# Varying a nanobody against the mouse macrophage mannose receptor 1

An alanine sits on a helix in a C-type lectin domain of mouse macrophage mannose receptor 1, its small methyl group surrounded by larger hydrophobic and charged side chains. This patch is the target of the nanobody examined here.

Target sequence: KTSMCFKLYAKGKHEKKTWFESRDFCKAIGGELASIKSKDEQQVIWRLITSSGSYHELFWLGLTYGSPSEGFTWSDGSPVSYENWAYGEPNNYQNVEYCGELKGDPGMSWNDINCEHLNNWICQ

Starting nanobody: EVQLVESGGGLVQPGRSLTLSCAASGFTSRIIVIGWYRQAPGKQRELVAAIIYGGPTYADSVKGRFTISRDNAKNSIYLQMNSLRPEDTALYYCAALLRGELDFYWGQGTQVTVSS

Modelled complex:
């Protein structure tokens, strides 16, 4: 396996970012928004959440809606094969911009929401 | 489009200071990231310091030694490099990302060499 290097950015209300701002931040520091491509990677992130005390926080992942034929993709351009969507997700019924967030609890489930919501984020 | 022109590189002794300057021109009001990146021989380009959506961010290796600042009236940014070490030797680039664009604009780079 390749090395799995993730960094959490858990911020106060005024320092949270949209999905696009979070992506730009990660790129500026030489990385990308995080992708979770296996249960092992999910576990690495979970351990970072527990060690930082970021329980129940929400974090942008690199999940973005590509097209009706592709569905969600990772912002690094790779397809989403490992999935951990919450029950009933994704459910983008209002058809605005769709991006994926991670819930920082033991389930580590994903939810799709409006990309303009302000959130914490994870870079890799 | 944005054009970026670096200056201030040179040869300095360990422990000394140097200030790099970067002048930006063009559509500078659209800049959301602007900062300094460096590439040492045989290594990948890495962040040194950048102003990202108005907030400064530093690489761990330079925290406490380097300071990034911005003069909006002159559309310029500066990197004050104190307590220079041989491992800071690199080609230093100014780079900017514009709102809505995916790729950075890069300057041509200015060489910083720290050697006794």
């Amino acid at each position: 396996k390749t090395s799995m290097c993730f960094k959490l950015y858990a911020k106060g209300k005024h320092e949270k970012k949209t999905w696009f701002e979070s992506r730009d931040f990660c790129k500026a520091i030489g990385g990308e928004l995080a992708s979770i491509k296996s249960k092992d990677e999910q576990q690495v992130i979970w351990r970072l959440i527990t060690s930082s005390g970021s329980y129940h926080e929400l974090f942008w992942l690199g999940l973005t809606y590509g097209s009706p034929s592709e569905g969600f993709t990772w912002s690094d351009g790779s397809p989403v094969s490992y999935e951990n969507w919450a029950y009933g997700e994704p459910n983008n019924y209002q058809n605005v911009e769709y991006c994926g967030e991670l819930k920082g609890d033991p389930g580590m489930s994903w939810n799709d929401i409006n990309c303009e919501h302000l959130n914490n984020w994870i870079c890799q | 489009e944005v054009q970026l022109v670096e200056s201030g590189g040179g040869l300095v002794q360990p422990g000394r200071s140097l200030t790099l300057s970067c002048a930006a021109s063009g559509f500078t009001s659209r800049i959301i990231v602007i900062g300094w990146y460096r590439q040492a021989p045989g290594k990948q380009r890495e962040l040194v310091a950048a102003i990202i959506y108005g907030g400064p961010t530093y690489a761990d290796s330079v925290k406490g030694r380097f300071t990034i600042s911005r003069d909006n009236a002159k559309n310029s940014i500066y990197l004050q490099m104190n307590s220079l070490r041989p491992e800071d030797t690199a080609l230093y680039y100014c780079a900017a990302l514009l709102r809505g664009e995916l790729d950075f604009y890069w300057g041509q780079g200015t060489q910083v060499t720290v050697s006794s």

Every structure is a prediction, and each verdict on binding is computed from those structures, not measured. Residues are numbered sequentially along each chain, without an antibody numbering scheme.

In the starting model, that alanine, Ala28, meets the nanobody's Val33, Tyr37, Ile52 and Phe104. One helical turn away, the target's Asp24 meets the nanobody's Ile32, Tyr53 and Leu97. Each step mutates the current lead, the best design so far, and is judged against it.

## Step 1: Ile52Phe and Leu102Arg

Ile52 in CDR2 rests against the target's Phe25 and Ala28, while Leu102 in CDR3 only grazes its Arg23 and Lys27. Changing them to phenylalanine and arginine gives a poorer predicted binder, with no reliable placement on the target. The ring may crowd the helix, but either mutation could be responsible.

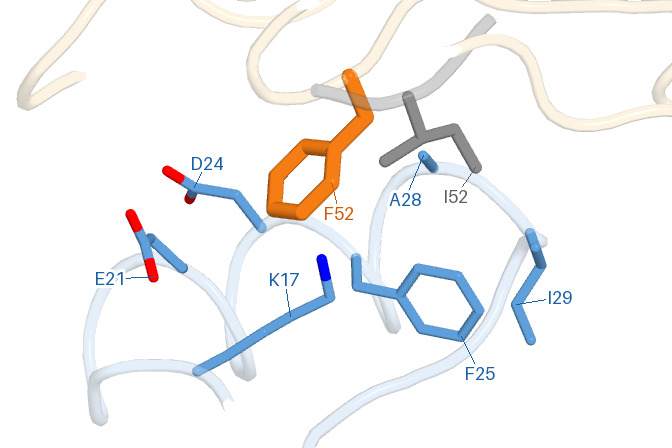
Ile52Phe, with the old side chain in gray, the new one in orange and target residues, including Phe25 and Ala28, in blue. In every panel, a dashed line is a polar contact in that particular model; the text goes by what most predictions agree on, which may be fewer bonds.

## Step 2: Leu97Tyr

Tyrosine replaces Leu97, a CDR3 residue lying against the target's Asp24. Predicted binding is reduced. The pose is too uncertain to assign new contacts, though a rigid ring may fit this space less well than leucine.

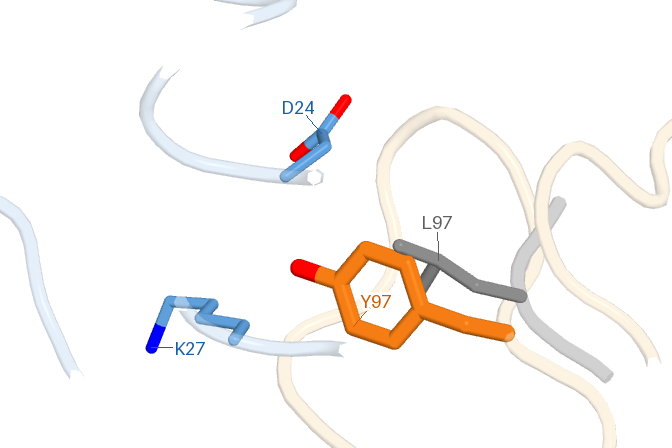
Leu97Tyr beside the target's Asp24 and Lys27.

## Step 3: Tyr53Glu

Tyr53 in CDR2 lies across the target's Glu21 and Asp24 and hydrogen bonds to the latter. Glutamate here is predicted to weaken binding. No dependable pose emerges, plausibly because a negative charge now faces two acidic residues.

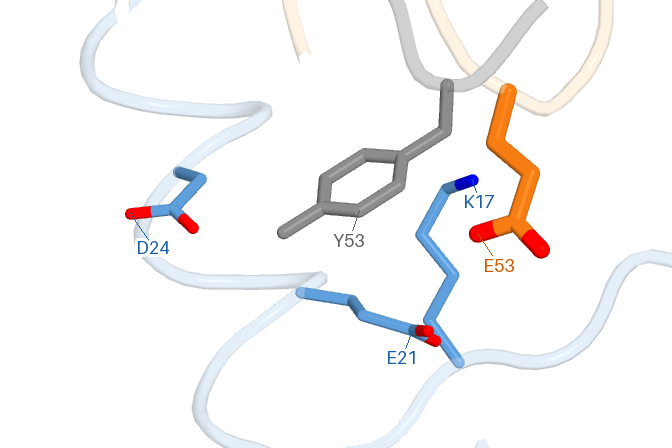
Tyr53Glu overlaid on the earlier design's pose, with the target's Lys17, Glu21 and Asp24.

## Step 4: Val33Phe

Val33 in CDR1, which touches the target's Ala28, becomes phenylalanine. The variant is a poorer predicted binder, and its position is unresolved. An alanine allows a close approach, which a bulky ring probably obstructs.

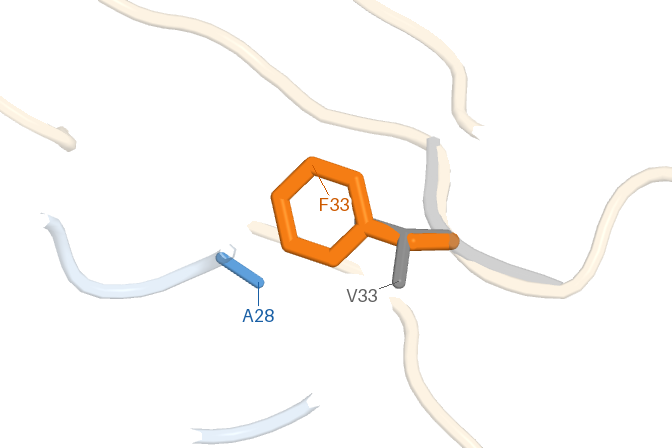
Val33Phe superimposed on the earlier design's pose, next to the target's Ala28.

## Step 5: Tyr53Trp and Thr57Ala

Two CDR2 residues change together. Tyr53, on the target's Glu21 and Asp24, becomes tryptophan, and Thr57, which brushes its Phe25 and Ile29, becomes alanine. Predicted binding falls, and the model settles on no clear arrangement. Losing the tyrosine hydroxyl may matter, but the two effects cannot be separated.

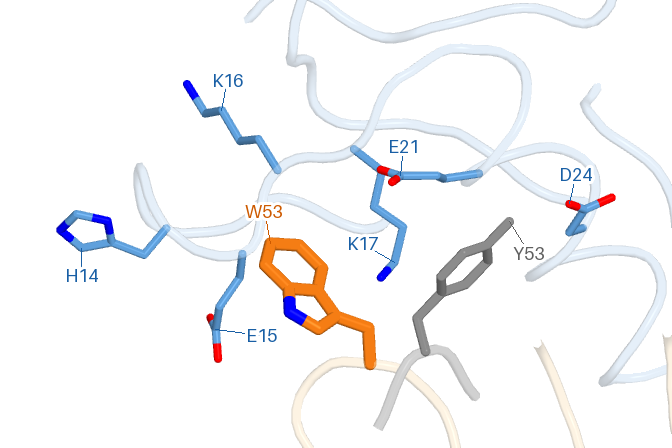
Tyr53Trp placed on the earlier design's pose, among target residues including Lys17, Glu21 and Asp24.

## Step 6: Thr57Glu

Now Thr57 alone, in light contact with the target's Phe25 and Ile29, becomes glutamate. Predicted binding is improved, and this variant replaces the starting design as the current lead. Glu57 lies against the target's Phe25, suggesting that the longer side chain reaches a ring that threonine only skims.

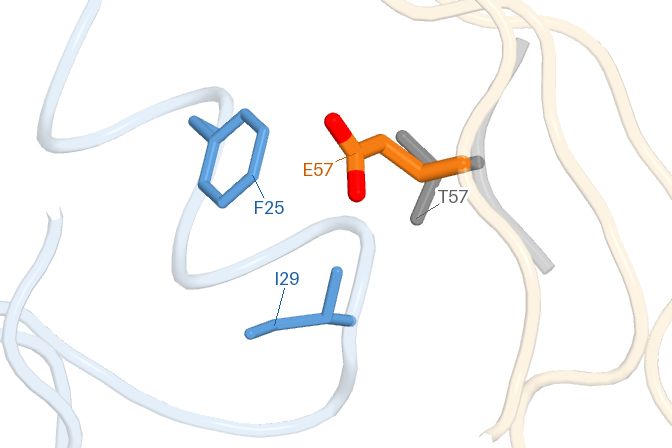
Thr57Glu with the target's Phe25 and Ile29.

## Step 7: Glu57Arg

Arginine reverses the charge of Glu57, the residue resting on the target's Phe25. This is predicted to weaken binding greatly and leaves no trustworthy pose, so Glu57 stays. Length alone seems insufficient, and the target's nearby Lys11 may favor a negative neighbor over a positive one.

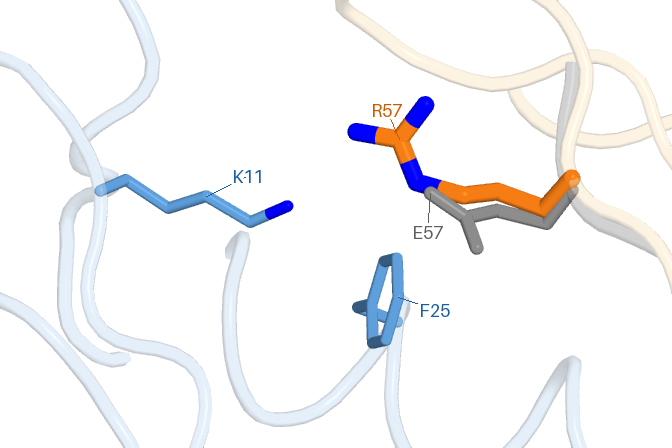
Glu57Arg overlaid on the earlier design's pose, with the target's Lys11 and Phe25.

## Step 8: Val33Leu

Leucine adds a single carbon to Val33, where the nanobody meets the target's Ala28. The result is a much poorer predicted binder whose contacts cannot be read reliably. Together with Val33Phe, this suggests little room for anything larger than valine.

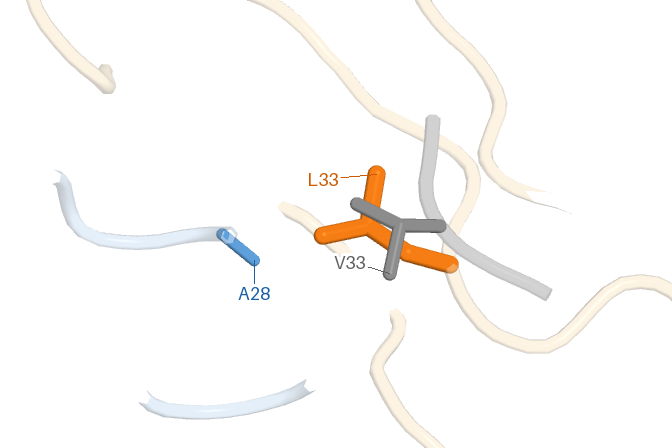
Val33Leu beside the target's Ala28.

## Step 9: Ile52Phe and Leu97Gln

Ile52, on the target's Phe25 and Ala28, becomes phenylalanine, while Leu97, on its Asp24, becomes glutamine. Predicted binding drops sharply, and the complex is poorly defined. Both mutations remove branched aliphatic side chains that may fit the helix closely, but neither is tested alone.

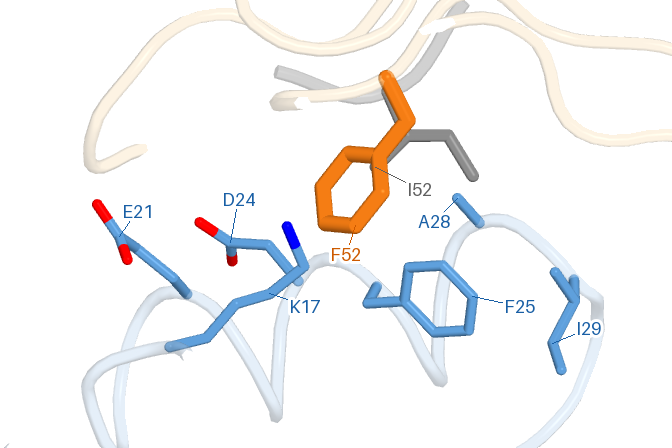
Ile52Phe set on the earlier design's pose, with target residues including Phe25 and Ala28.

## Step 10: Tyr53Pro

Proline replaces Tyr53, which covers the target's Glu21 and hydrogen bonds to its Asp24. Predicted binding is greatly reduced, with no convincing placement. Proline cannot donate that bond, and its constrained backbone may also reshape CDR2.

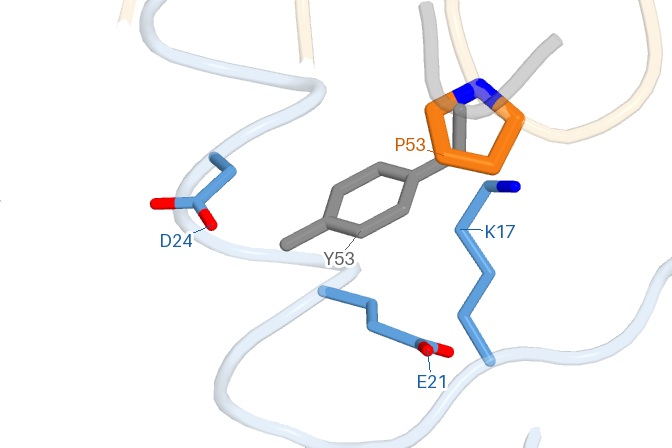
Tyr53Pro superimposed on the earlier design's pose, near the target's Lys17, Glu21 and Asp24.

## Step 11: Arg30Ser and Gly55Arg

Neither Arg30 in CDR1 nor Gly55 in CDR2 touches the target consistently. Changing them to serine and arginine is predicted to strengthen binding, and both join the current lead. Arg55 lies along the target's Glu15, forms a salt bridge with it and hydrogen bonds to the backbone of the target's His14. Ser30 still has no regular partner. The added contacts make Arg55 the likelier cause, although no variant isolates it.

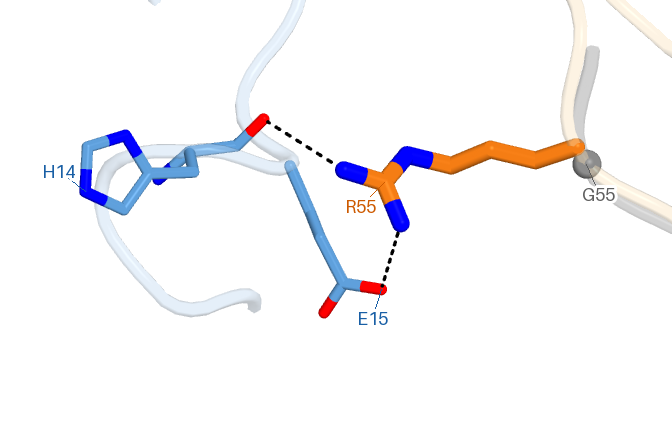
Gly55Arg with the target's His14 and Glu15.

## Step 12: Tyr53Arg

Arginine brings a positive charge to the place where Tyr53 meets the target's acidic Glu21 and Asp24. This variant is a far poorer predicted binder and cannot be positioned with confidence. Complementary charge apparently does not replace the shape and hydrogen bonding of tyrosine, and the target's Lys17 may also repel it.

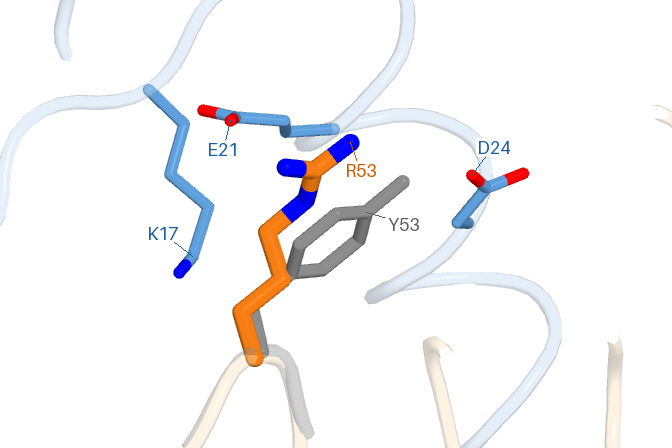
Tyr53Arg placed on the earlier design's pose, with the target's Lys17, Glu21 and Asp24.

## Step 13: Phe104Asn

In the current lead, Phe104 in CDR3 covers the target's Lys27 and Ala28. Mutating it to asparagine is predicted to weaken binding substantially. Asn104 makes no lasting contact, and the nanobody's Ile32 and Tyr37 lose their packing against the target's Asp24 and Ala28, respectively. The ring probably helps seat the surrounding interface.

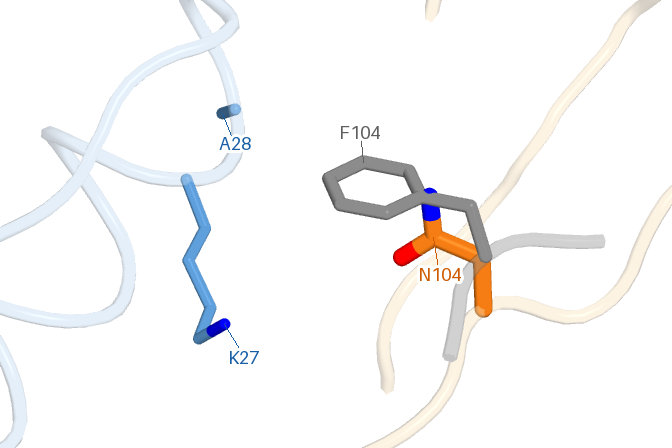
Phe104Asn beside the target's Lys27 and Ala28.

## Step 14: Ile32Val

Valine trims one carbon from Ile32, a CDR1 residue pressed against the target's Asp24. The variant is a better predicted binder and becomes the current lead. Val32 only skims that aspartate, so its contacts do not explain the gain. A smaller side chain may let its neighbors settle more comfortably.

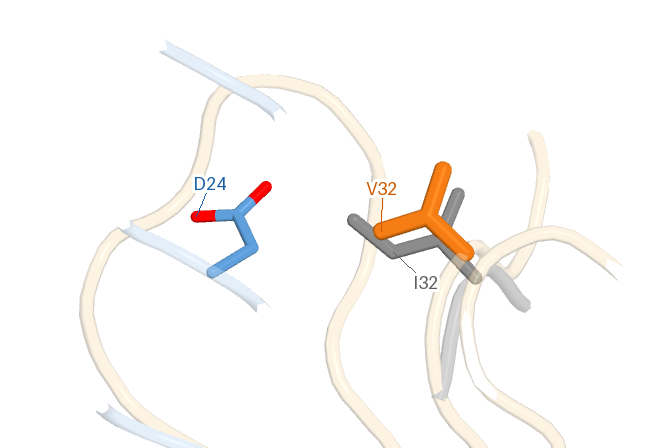
Ile32Val next to the target's Asp24.

## Step 15: Leu97Arg

Leu97, still against the target's Asp24, becomes arginine. Predicted binding is much reduced, and there is no reliable pose to show a salt bridge. As with tyrosine and glutamine here, a longer, more polar side chain may fit less well than leucine.

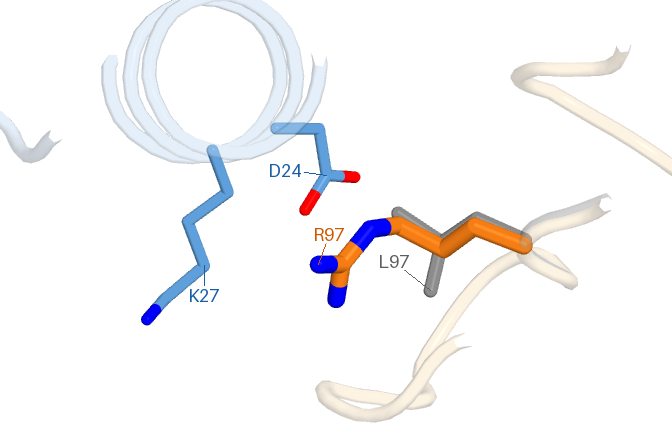
Leu97Arg with the target's Asp24 and Lys27.

## Step 16: Tyr53Asn

Asparagine puts a short amide where Tyr53 spans the target's Glu21 and Asp24. Predicted binding is reduced, so tyrosine stays. Asn53 still touches Glu21 but loses both the packing and the hydrogen bond with Asp24. Elsewhere in the nanobody, Val32 gains contact with that aspartate, Leu97 loses it, and Arg55 gives up its packing and salt bridge with the target's Glu15. Tyrosine thus seems to help position its neighbors.

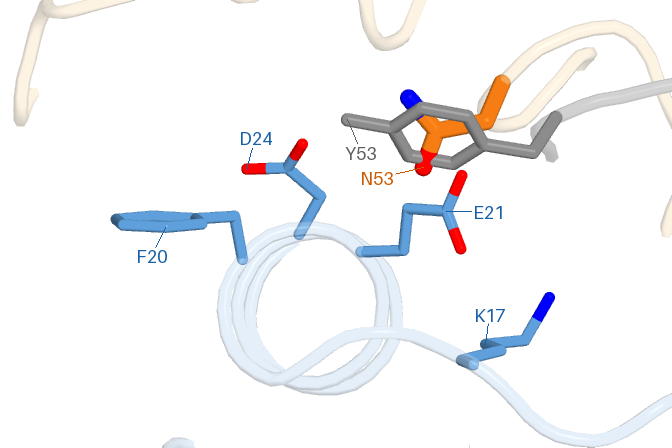
Tyr53Asn among the target's Lys17, Phe20, Glu21 and Asp24.

## The combined design: Arg30Ser, Ile32Val, Gly55Arg and Thr57Glu

The lead from step 14 is the best design overall and a far better predicted binder than the start. Its interface is modelled with moderate confidence.

Final nanobody: EVQLVESGGGLVQPGRSLTLSCAASGFTSSIVVIGWYRQAPGKQRELVAAIIYGRPEYADSVKGRFTISRDNAKNSIYLQMNSLRPEDTALYYCAALLRGELDFYWGQGTQVTVSS

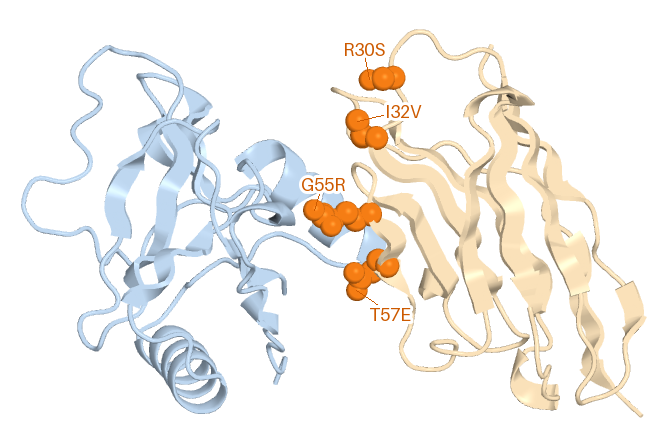
The final complex, with the target in pale blue, the nanobody in pale orange and side chains that differ from the start as orange spheres.

## What this target wants from a binder

The predictions favor a close hydrophobic fit around the target's Ala28, made by a small Val33, a branched Ile52 and an aromatic Phe104 on the nanobody. Two framework residues, never varied, complete the patch: Tyr37 hydrogen bonds to the alanine's backbone, and Leu47 touches the target's Ile29.

Opposite the target's Glu21 and Asp24, they favor tyrosine at nanobody position 53 over every alternative tried, along with leucine at 97 and valine at 32. Charged side chains are favored at the edge, where the starting contacts are faint or absent: glutamate at 57 against the target's Phe25, and arginine at 55, tested only with Ser30, reaching its Glu15.

The models argue against enlarging position 33, replacing the rings at 53 and 104, or placing arginine at 53, 57 or 97. At the center of this site, shape appears to count for more than opposite charge.